Interviewer: What are the target and the starting design, and how do they sit together?

The target, an acylphosphatase from the Patescibacteria group: MLKHINIKIYGNVQGVGFRQAIKAKADSLNITGYTRNIPNGSVYVESEGEEGNLNKLVEWCNDGPETAEVDSVKVEDGQIKEFDDFKAL

The starting minibinder, 94 residues long: SEDREKLERVVFEVLKRGLERRGVSPERAEEAAKKIMEEYKEKLVELAMEFFKELEIKISAQSEDELVVLARAAIYEEAMRILRKYLAEHPELQ

This is the structural model for those sequences.
């Protein structure tokens, strides 16, 4: 069953390759959506996929790439948007 | 404006891909998306502009492919309502 979650990632998370790492992880899990930097310094994700794979993505985001320092990850459910692929914006 | 013209093309693409996802052939999806835009262009473009303004997205700084993803997020509910109505009125497309 297709599910949609929104992810907000806080910490030293911009300028460290996080968005590209998220895209690589999402592609490997057959997750669609996008990620972008937010002016407040966070990284934002809208993602759709199988619930178990979405949980794996969230779990991975708590660590991120080695260059990142993740302080917190916030997850909210959202409505399905039927994204075609995953984009790092 | 150039930003508005870019958004019009982007919204058109969201509609076309939405129809294709629902089984409409590429050629028929393009024709249907054009007809839908004749009626709904202003509403859909304004919804996308409001979403982009709230998220501080600079339209000129993004490619059209990137904007299609964001516009889909912005207009999905209204676009789906419109597409479902259109397909119900045009069963030959399925």
């Amino acid at each position: 069953m297709l599910k949609h979650i929104n992810i907000k990632i806080y910490g030293n998370v911009q300028g460290v390759g996080f968005r590209q790492a998220i895209k690589a992880k999402a592609d490997s899990l057959n997750i669609t959506g996008y990620t972008r930097n937010i002016p407040n310094g966070s990284v934002y994700v809208e993602s759709e996929g199988e619930e178990g794979n979405l949980n794996k993505l969230v779990e991975w985001c708590n660590d991120g790439p080695e260059t990142a320092e993740v302080d917190s990850v916030k997850v909210e459910d959202g409505q399905i948007k039927e994204f075609d692929d995953f984009k790092a914006l | 404006s150039e930003d508005r013209e870019k958004l019009e093309r982007v919204v058109f693409e969201v509609l076309k891909r939405g129809l294709e996802r629902r089984g409409v052939s590429p050629e028929r999806a393009e024709e249907a998306a054009k007809k839908i835009m004749e009626e709904y262009k202003e509403k859909l473009v304004e919804l996308a502009m409001e979403f982009f303004k709230e998220l501080e997205i600079k339209i000129s700084a993004q490619s059209e492919d990137e904007l299609v993803v964001l516009a889909r997020a912005a207009i999905y509910e209204e676009a789906m309502r419109i597409l479902r109505k259109y397909l119900a009125e045009h069963p030959e497309l399925q």

Designer: All structures and outcomes here are computational, judged from a predicted interface rather than a laboratory measurement. The binder's third helix lies along the target's C-terminal stretch, Gln79 to Leu89, and against its strand residue Tyr34. From the first helix, Arg21 and Arg22 form salt bridges with target Asp84 and Glu82 respectively. The backbone of Leu55, in the second helix, hydrogen-bonds to target Arg36. This design is the initial reference, and any variant that beats the reference replaces it.

Interviewer: What happens with Arg17Gln + Leu70His?

Designer: The pair comes out far behind in the prediction. Arg17, in the first helix, only grazes target Asp84, while Leu70, in the third, rests against target Tyr34 and Leu89. The variant has no reliable placement on the target. Polar histidine may suit that hydrophobic patch poorly, but either mutation could be responsible.

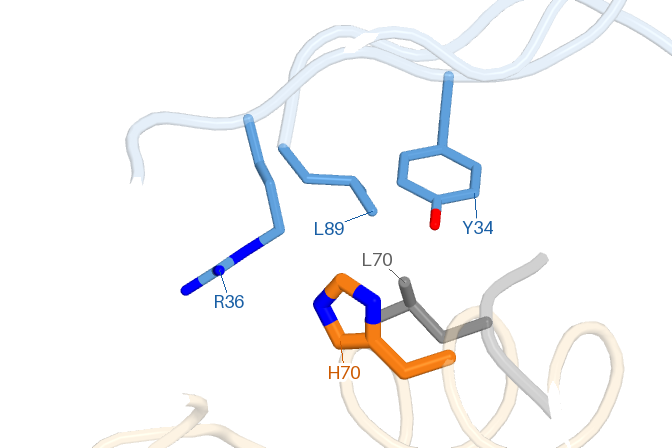
Leu70His near target Tyr34, Arg36 and Leu89, with the old side chain gray, the new one orange and target residues blue. These views use one predicted model apiece and draw its polar contacts as dashes; the text goes by what most predictions agree on, which may be fewer bonds.

Interviewer: And Glu66Met + Tyr76His, both in the third helix?

Designer: They are predicted to weaken binding greatly. In the reference, Glu66 touches target Leu89, and Tyr76 lies against target Lys81 and Glu82, hydrogen-bonding to the latter. With both changed, no dependable complex emerges, and their effects can't be separated.

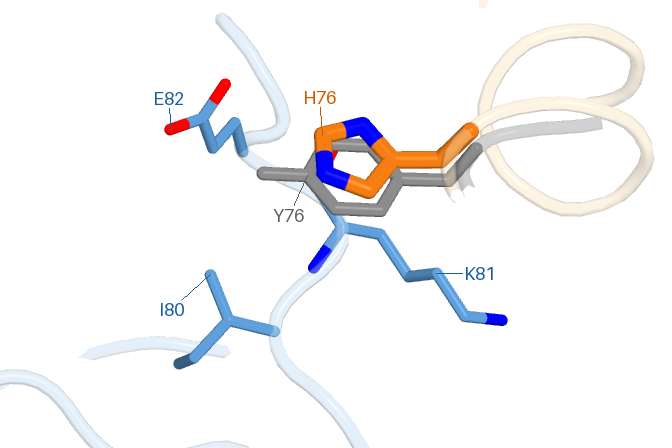
Tyr76His beside target Ile80, Lys81 and Glu82.

Interviewer: What does Glu66Tyr do alone?

Designer: It comes out behind in the prediction. Tyrosine touches target Leu89 just as glutamate does, so the ring adds no new partner. The contacts don't explain the decline.

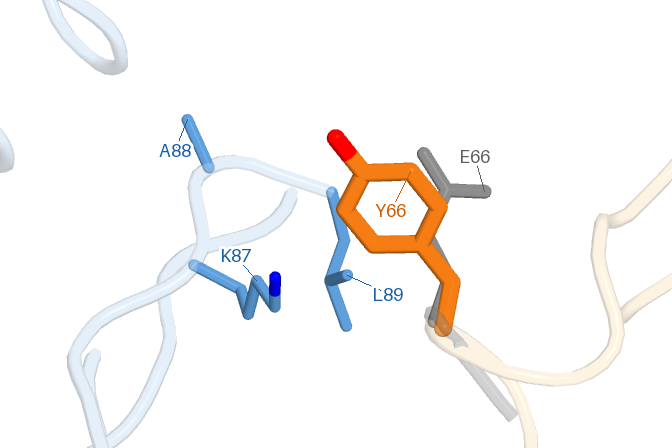
Glu66Tyr near target Lys87, Ala88 and Leu89.

Interviewer: How about Tyr76Glu?

Designer: Predicted binding weakens sharply, and the binder's position becomes uncertain. The mutation removes the ring lying along target Lys81 and Glu82 and introduces a negative charge where Glu82 could repel it. Both plausibly hurt.

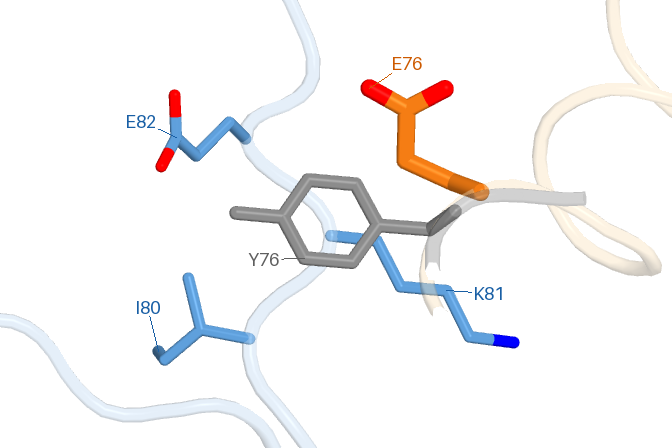
Tyr76Glu with target Ile80, Lys81 and Glu82.

Interviewer: What about Gln62Tyr, in the loop before the third helix?

Designer: That comes out far ahead in the prediction and becomes the reference. Glutamine makes no consistent contact, whereas tyrosine settles against target Leu89. The ring probably extends the hydrophobic cover that binder Leu70 already gives that residue.

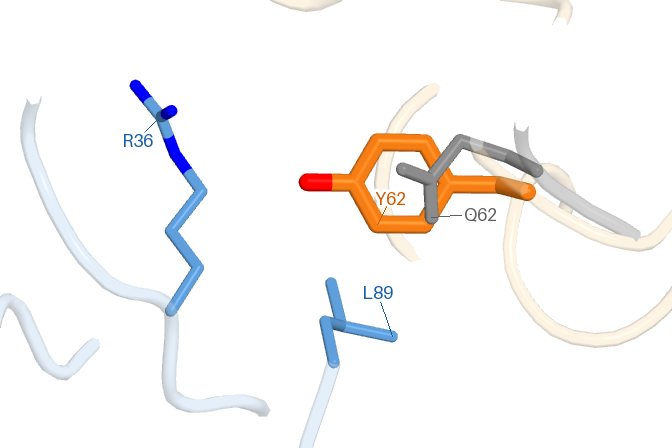
Gln62Tyr near target Arg36 and Leu89.

Interviewer: How does Phe52Leu + Arg72Lys compare?

Designer: The pair is predicted to strengthen binding, so both carry forward. Position 52, in the second helix, has no stable target contact either way. In the third helix, Lys72 keeps arginine's salt bridge to target Asp84 and contact with Phe83, while trading contact with Lys81 for a hydrogen bond to Glu82's backbone. Elsewhere, binder Glu56 leaves target Pro39, and binder Asp65 nears the similarly charged target Asp85. Neither mutation can be credited alone.

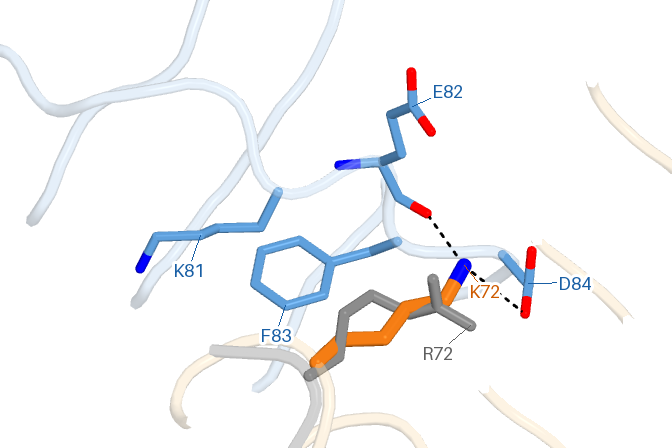
Arg72Lys among target Lys81, Glu82, Phe83 and Asp84.

Interviewer: And its neighbour in the helix, with Ala73Gly?

Designer: The prediction puts it behind. Alanine touches target Phe83, and its backbone hydrogen-bonds to target Lys81. Glycine merely brushes Lys81. Binder Lys72 gains contact with Lys81, including a hydrogen bond, but loses its salt bridge to target Asp84, and binder Leu55 loses its bond to target Arg36. Removing the methyl group may leave a gap and loosen the helix.

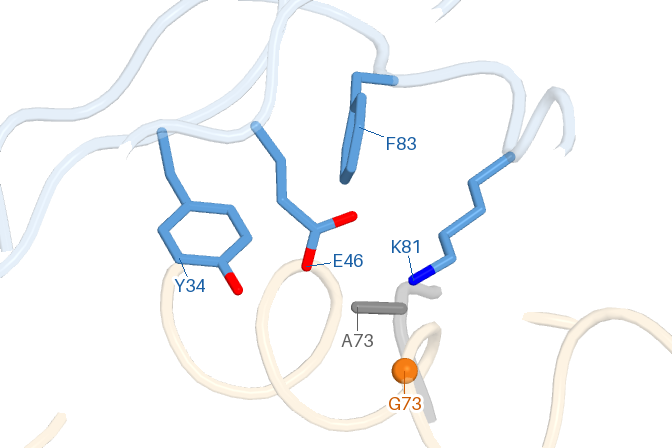
Ala73Gly near target Tyr34, Glu46, Lys81 and Phe83.

Interviewer: What does Leu55Arg do in the second helix?

Designer: It comes out ahead in the prediction and joins the reference. The backbone hydrogen bond to target Arg36 remains, and the only new feature is a positive charge near that positive residue. That would normally be unfavorable, so the contacts don't account for the gain.

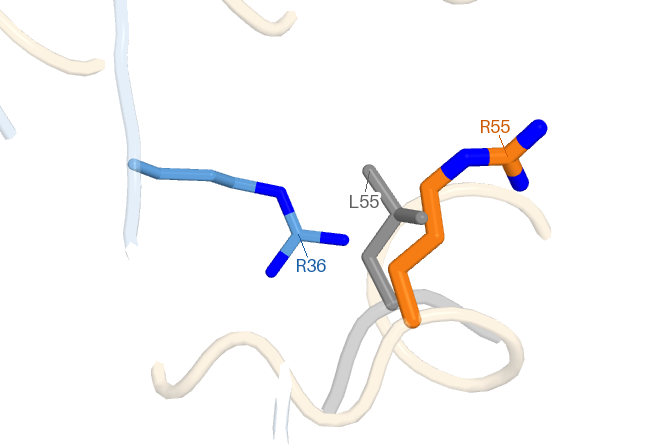
Leu55Arg beside target Arg36.

Interviewer: How does Val69Met fare, in the third helix?

Designer: Binding is predicted to weaken. Valine nestles among target Gly33, Tyr34, Phe83, Lys87 and Leu89. Methionine reaches Asp85 but gives up Leu89, and binder Ala73 loses contact with target Phe83. The longer side chain may prop the helix away from the surface.

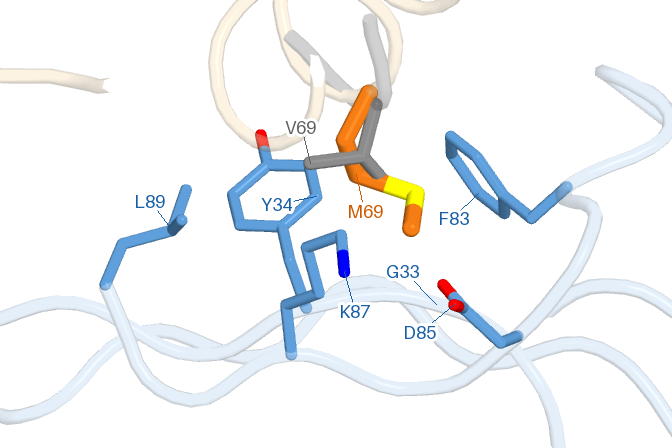
Val69Met among target Gly33, Tyr34, Phe83, Asp85, Lys87 and Leu89.

Interviewer: What about Arg55Tyr?

Designer: It falls behind in the prediction. Tyrosine keeps the backbone bond to target Arg36 and removes the like-charge pairing, yet does worse. Arginine is favored over both leucine and tyrosine here, for reasons the contacts don't reveal.

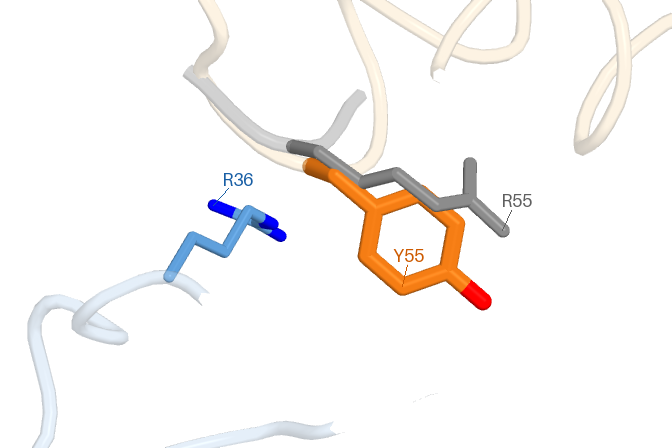
Arg55Tyr beside target Arg36.

Interviewer: And Arg22Glu + Val69Tyr?

Designer: Together they are predicted to weaken binding. Reversing the charge at 22 removes the salt bridge to target Glu82. Tyr69 hydrogen-bonds to target Asp85 but loses Gly33, Phe83 and Leu89. Binder Arg21 and Ala73 also lose their contacts with target Phe83. Crowding at 69 would fit the methionine result, though the lost salt bridge may matter too.

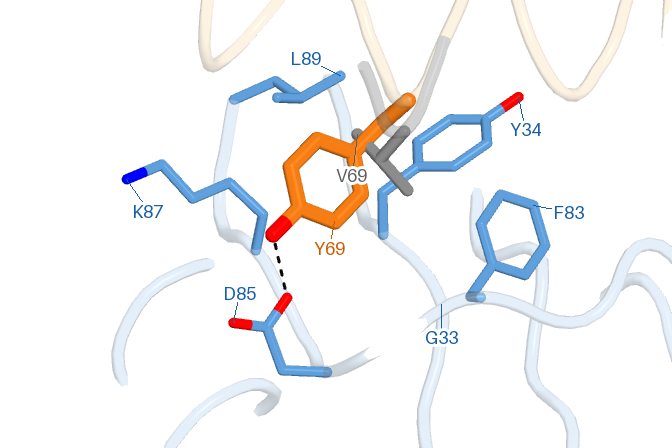
Val69Tyr among target Gly33, Tyr34, Phe83, Asp85, Lys87 and Leu89.

Interviewer: What happens with Tyr76Arg?

Designer: It lands far behind in the prediction, with no trustworthy arrangement of the complex. The reference's tyrosine covers target Ile80, Lys81 and Glu82. Arginine might have paired with Glu82, but both charges fare badly here, suggesting that the ring's flat surface is what counts.

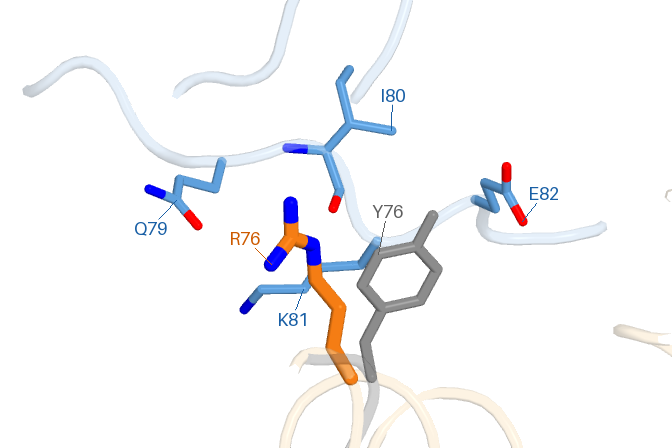
Tyr76Arg, laid onto the earlier design's pose, near target Gln79, Ile80, Lys81 and Glu82.

Interviewer: And Ala73Phe?

Designer: Predicted binding weakens drastically, and the binder has no well-defined place on the target. Alanine sits close against target Lys81 and Phe83, probably leaving no room for a ring. Taken with glycine, this suggests a space sized for a methyl group.

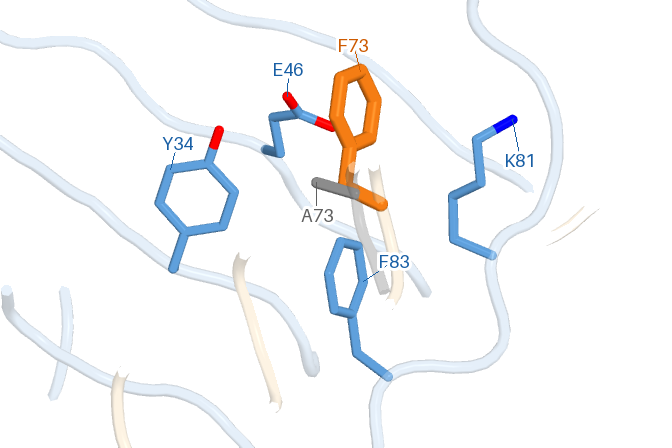
Ala73Phe near target Tyr34, Glu46, Lys81 and Phe83.

Interviewer: How does Leu70Met do?

Designer: This round comes out behind in the prediction. Methionine keeps contact with target Leu89 but loses Tyr34. Leucine's branched shape seems better able to span both.

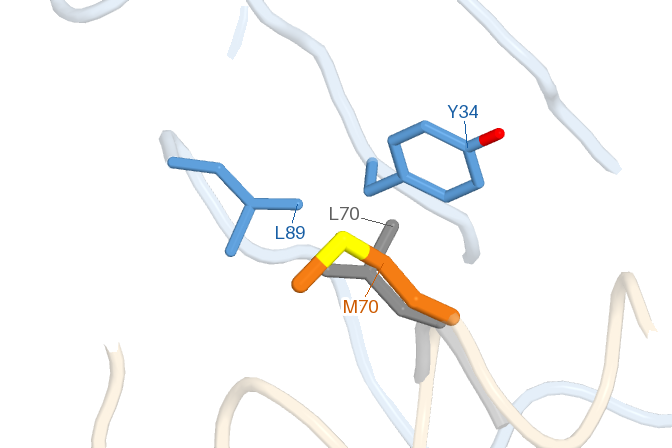
Leu70Met with target Tyr34 and Leu89.

Interviewer: What about Leu70Pro + Glu77Asp, both in the third helix?

Designer: The prediction places them far behind. Proline also keeps target Leu89 and loses Tyr34, while either acid at 77 only skims target Gln79. Binder Arg55 and Lys72 gain contact with target Arg36 and Glu82 respectively, but binder Arg17 loses a salt bridge to target Asp84, Arg21 its bond to Phe83, and Glu66 its contact with Leu89. Proline distorting the helix is a plausible cause, though this round doesn't isolate it.

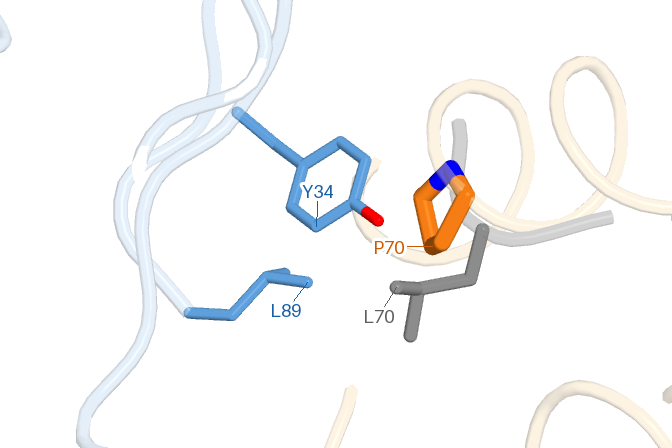
Leu70Pro with target Tyr34 and Leu89.

Interviewer: And Ile57Met + Tyr76Phe?

Designer: They come out about level in the prediction, so the reference stays. Loop residue 57 touches target Arg36 either way. Phe76 still covers target Ile80, Lys81 and Glu82, without the hydrogen bond. Binder Asp65 loses both its salt bridge to target Lys87 and its proximity to Asp85, and binder Val69 leaves target Gly33. The hydroxyl at 76 looks dispensable, although the paired mutation could mask a cost.

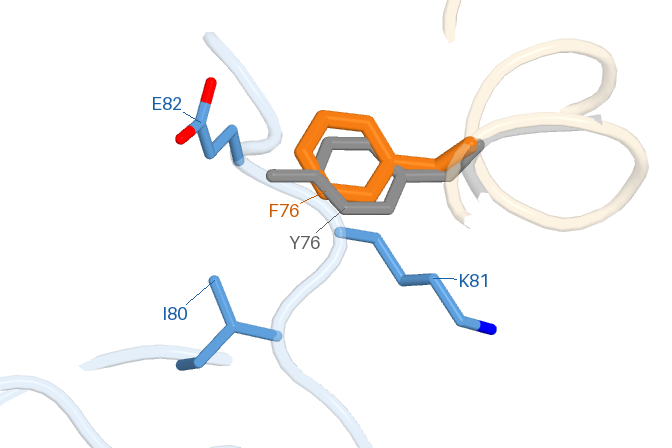
Tyr76Phe beside target Ile80, Lys81 and Glu82.

Interviewer: Which design is best overall?

Designer: The one carrying Phe52Leu + Leu55Arg + Gln62Tyr + Arg72Lys. It comes out far ahead of the start in the prediction, with a confidently modelled interface.

Its sequence: SEDREKLERVVFEVLKRGLERRGVSPERAEEAAKKIMEEYKEKLVELAMEFLKEREIKISAYSEDELVVLAKAAIYEEAMRILRKYLAEHPELQ

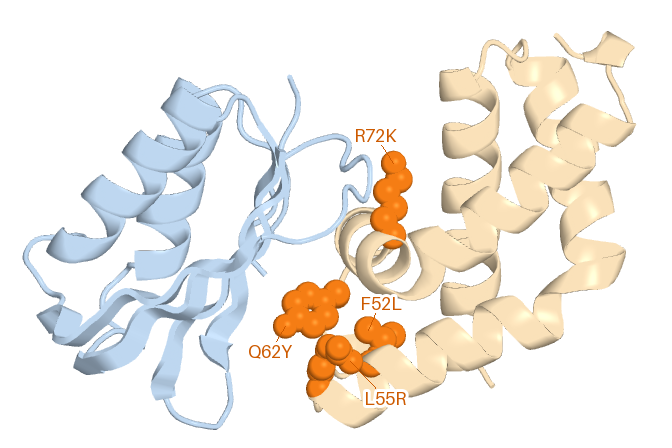
The whole final complex, with the target pale blue, the binder pale orange and side chains that differ from the start as orange spheres.

Interviewer: What does this target want from a binder?

Designer: The predictions favor a closely fitting third helix: compact valine at 69, alanine at 73 against target Phe83, leucine at 70 spanning target Tyr34 and Leu89, and tyrosine, or perhaps phenylalanine, at 76 along target Ile80 to Glu82. Tyrosine at 62 adds valuable cover for target Leu89.

Around that core, the best design meets target Glu82 and Asp84 with positive side chains at 17, 21, 22 and 72, though none is tested alone. Arginine at 55 is preferred without a clear explanation.

The predictions argue against charge at 76, glycine or bulk at 73, larger side chains at 69, replacing leucine at 70, and tyrosine at 66 or 55.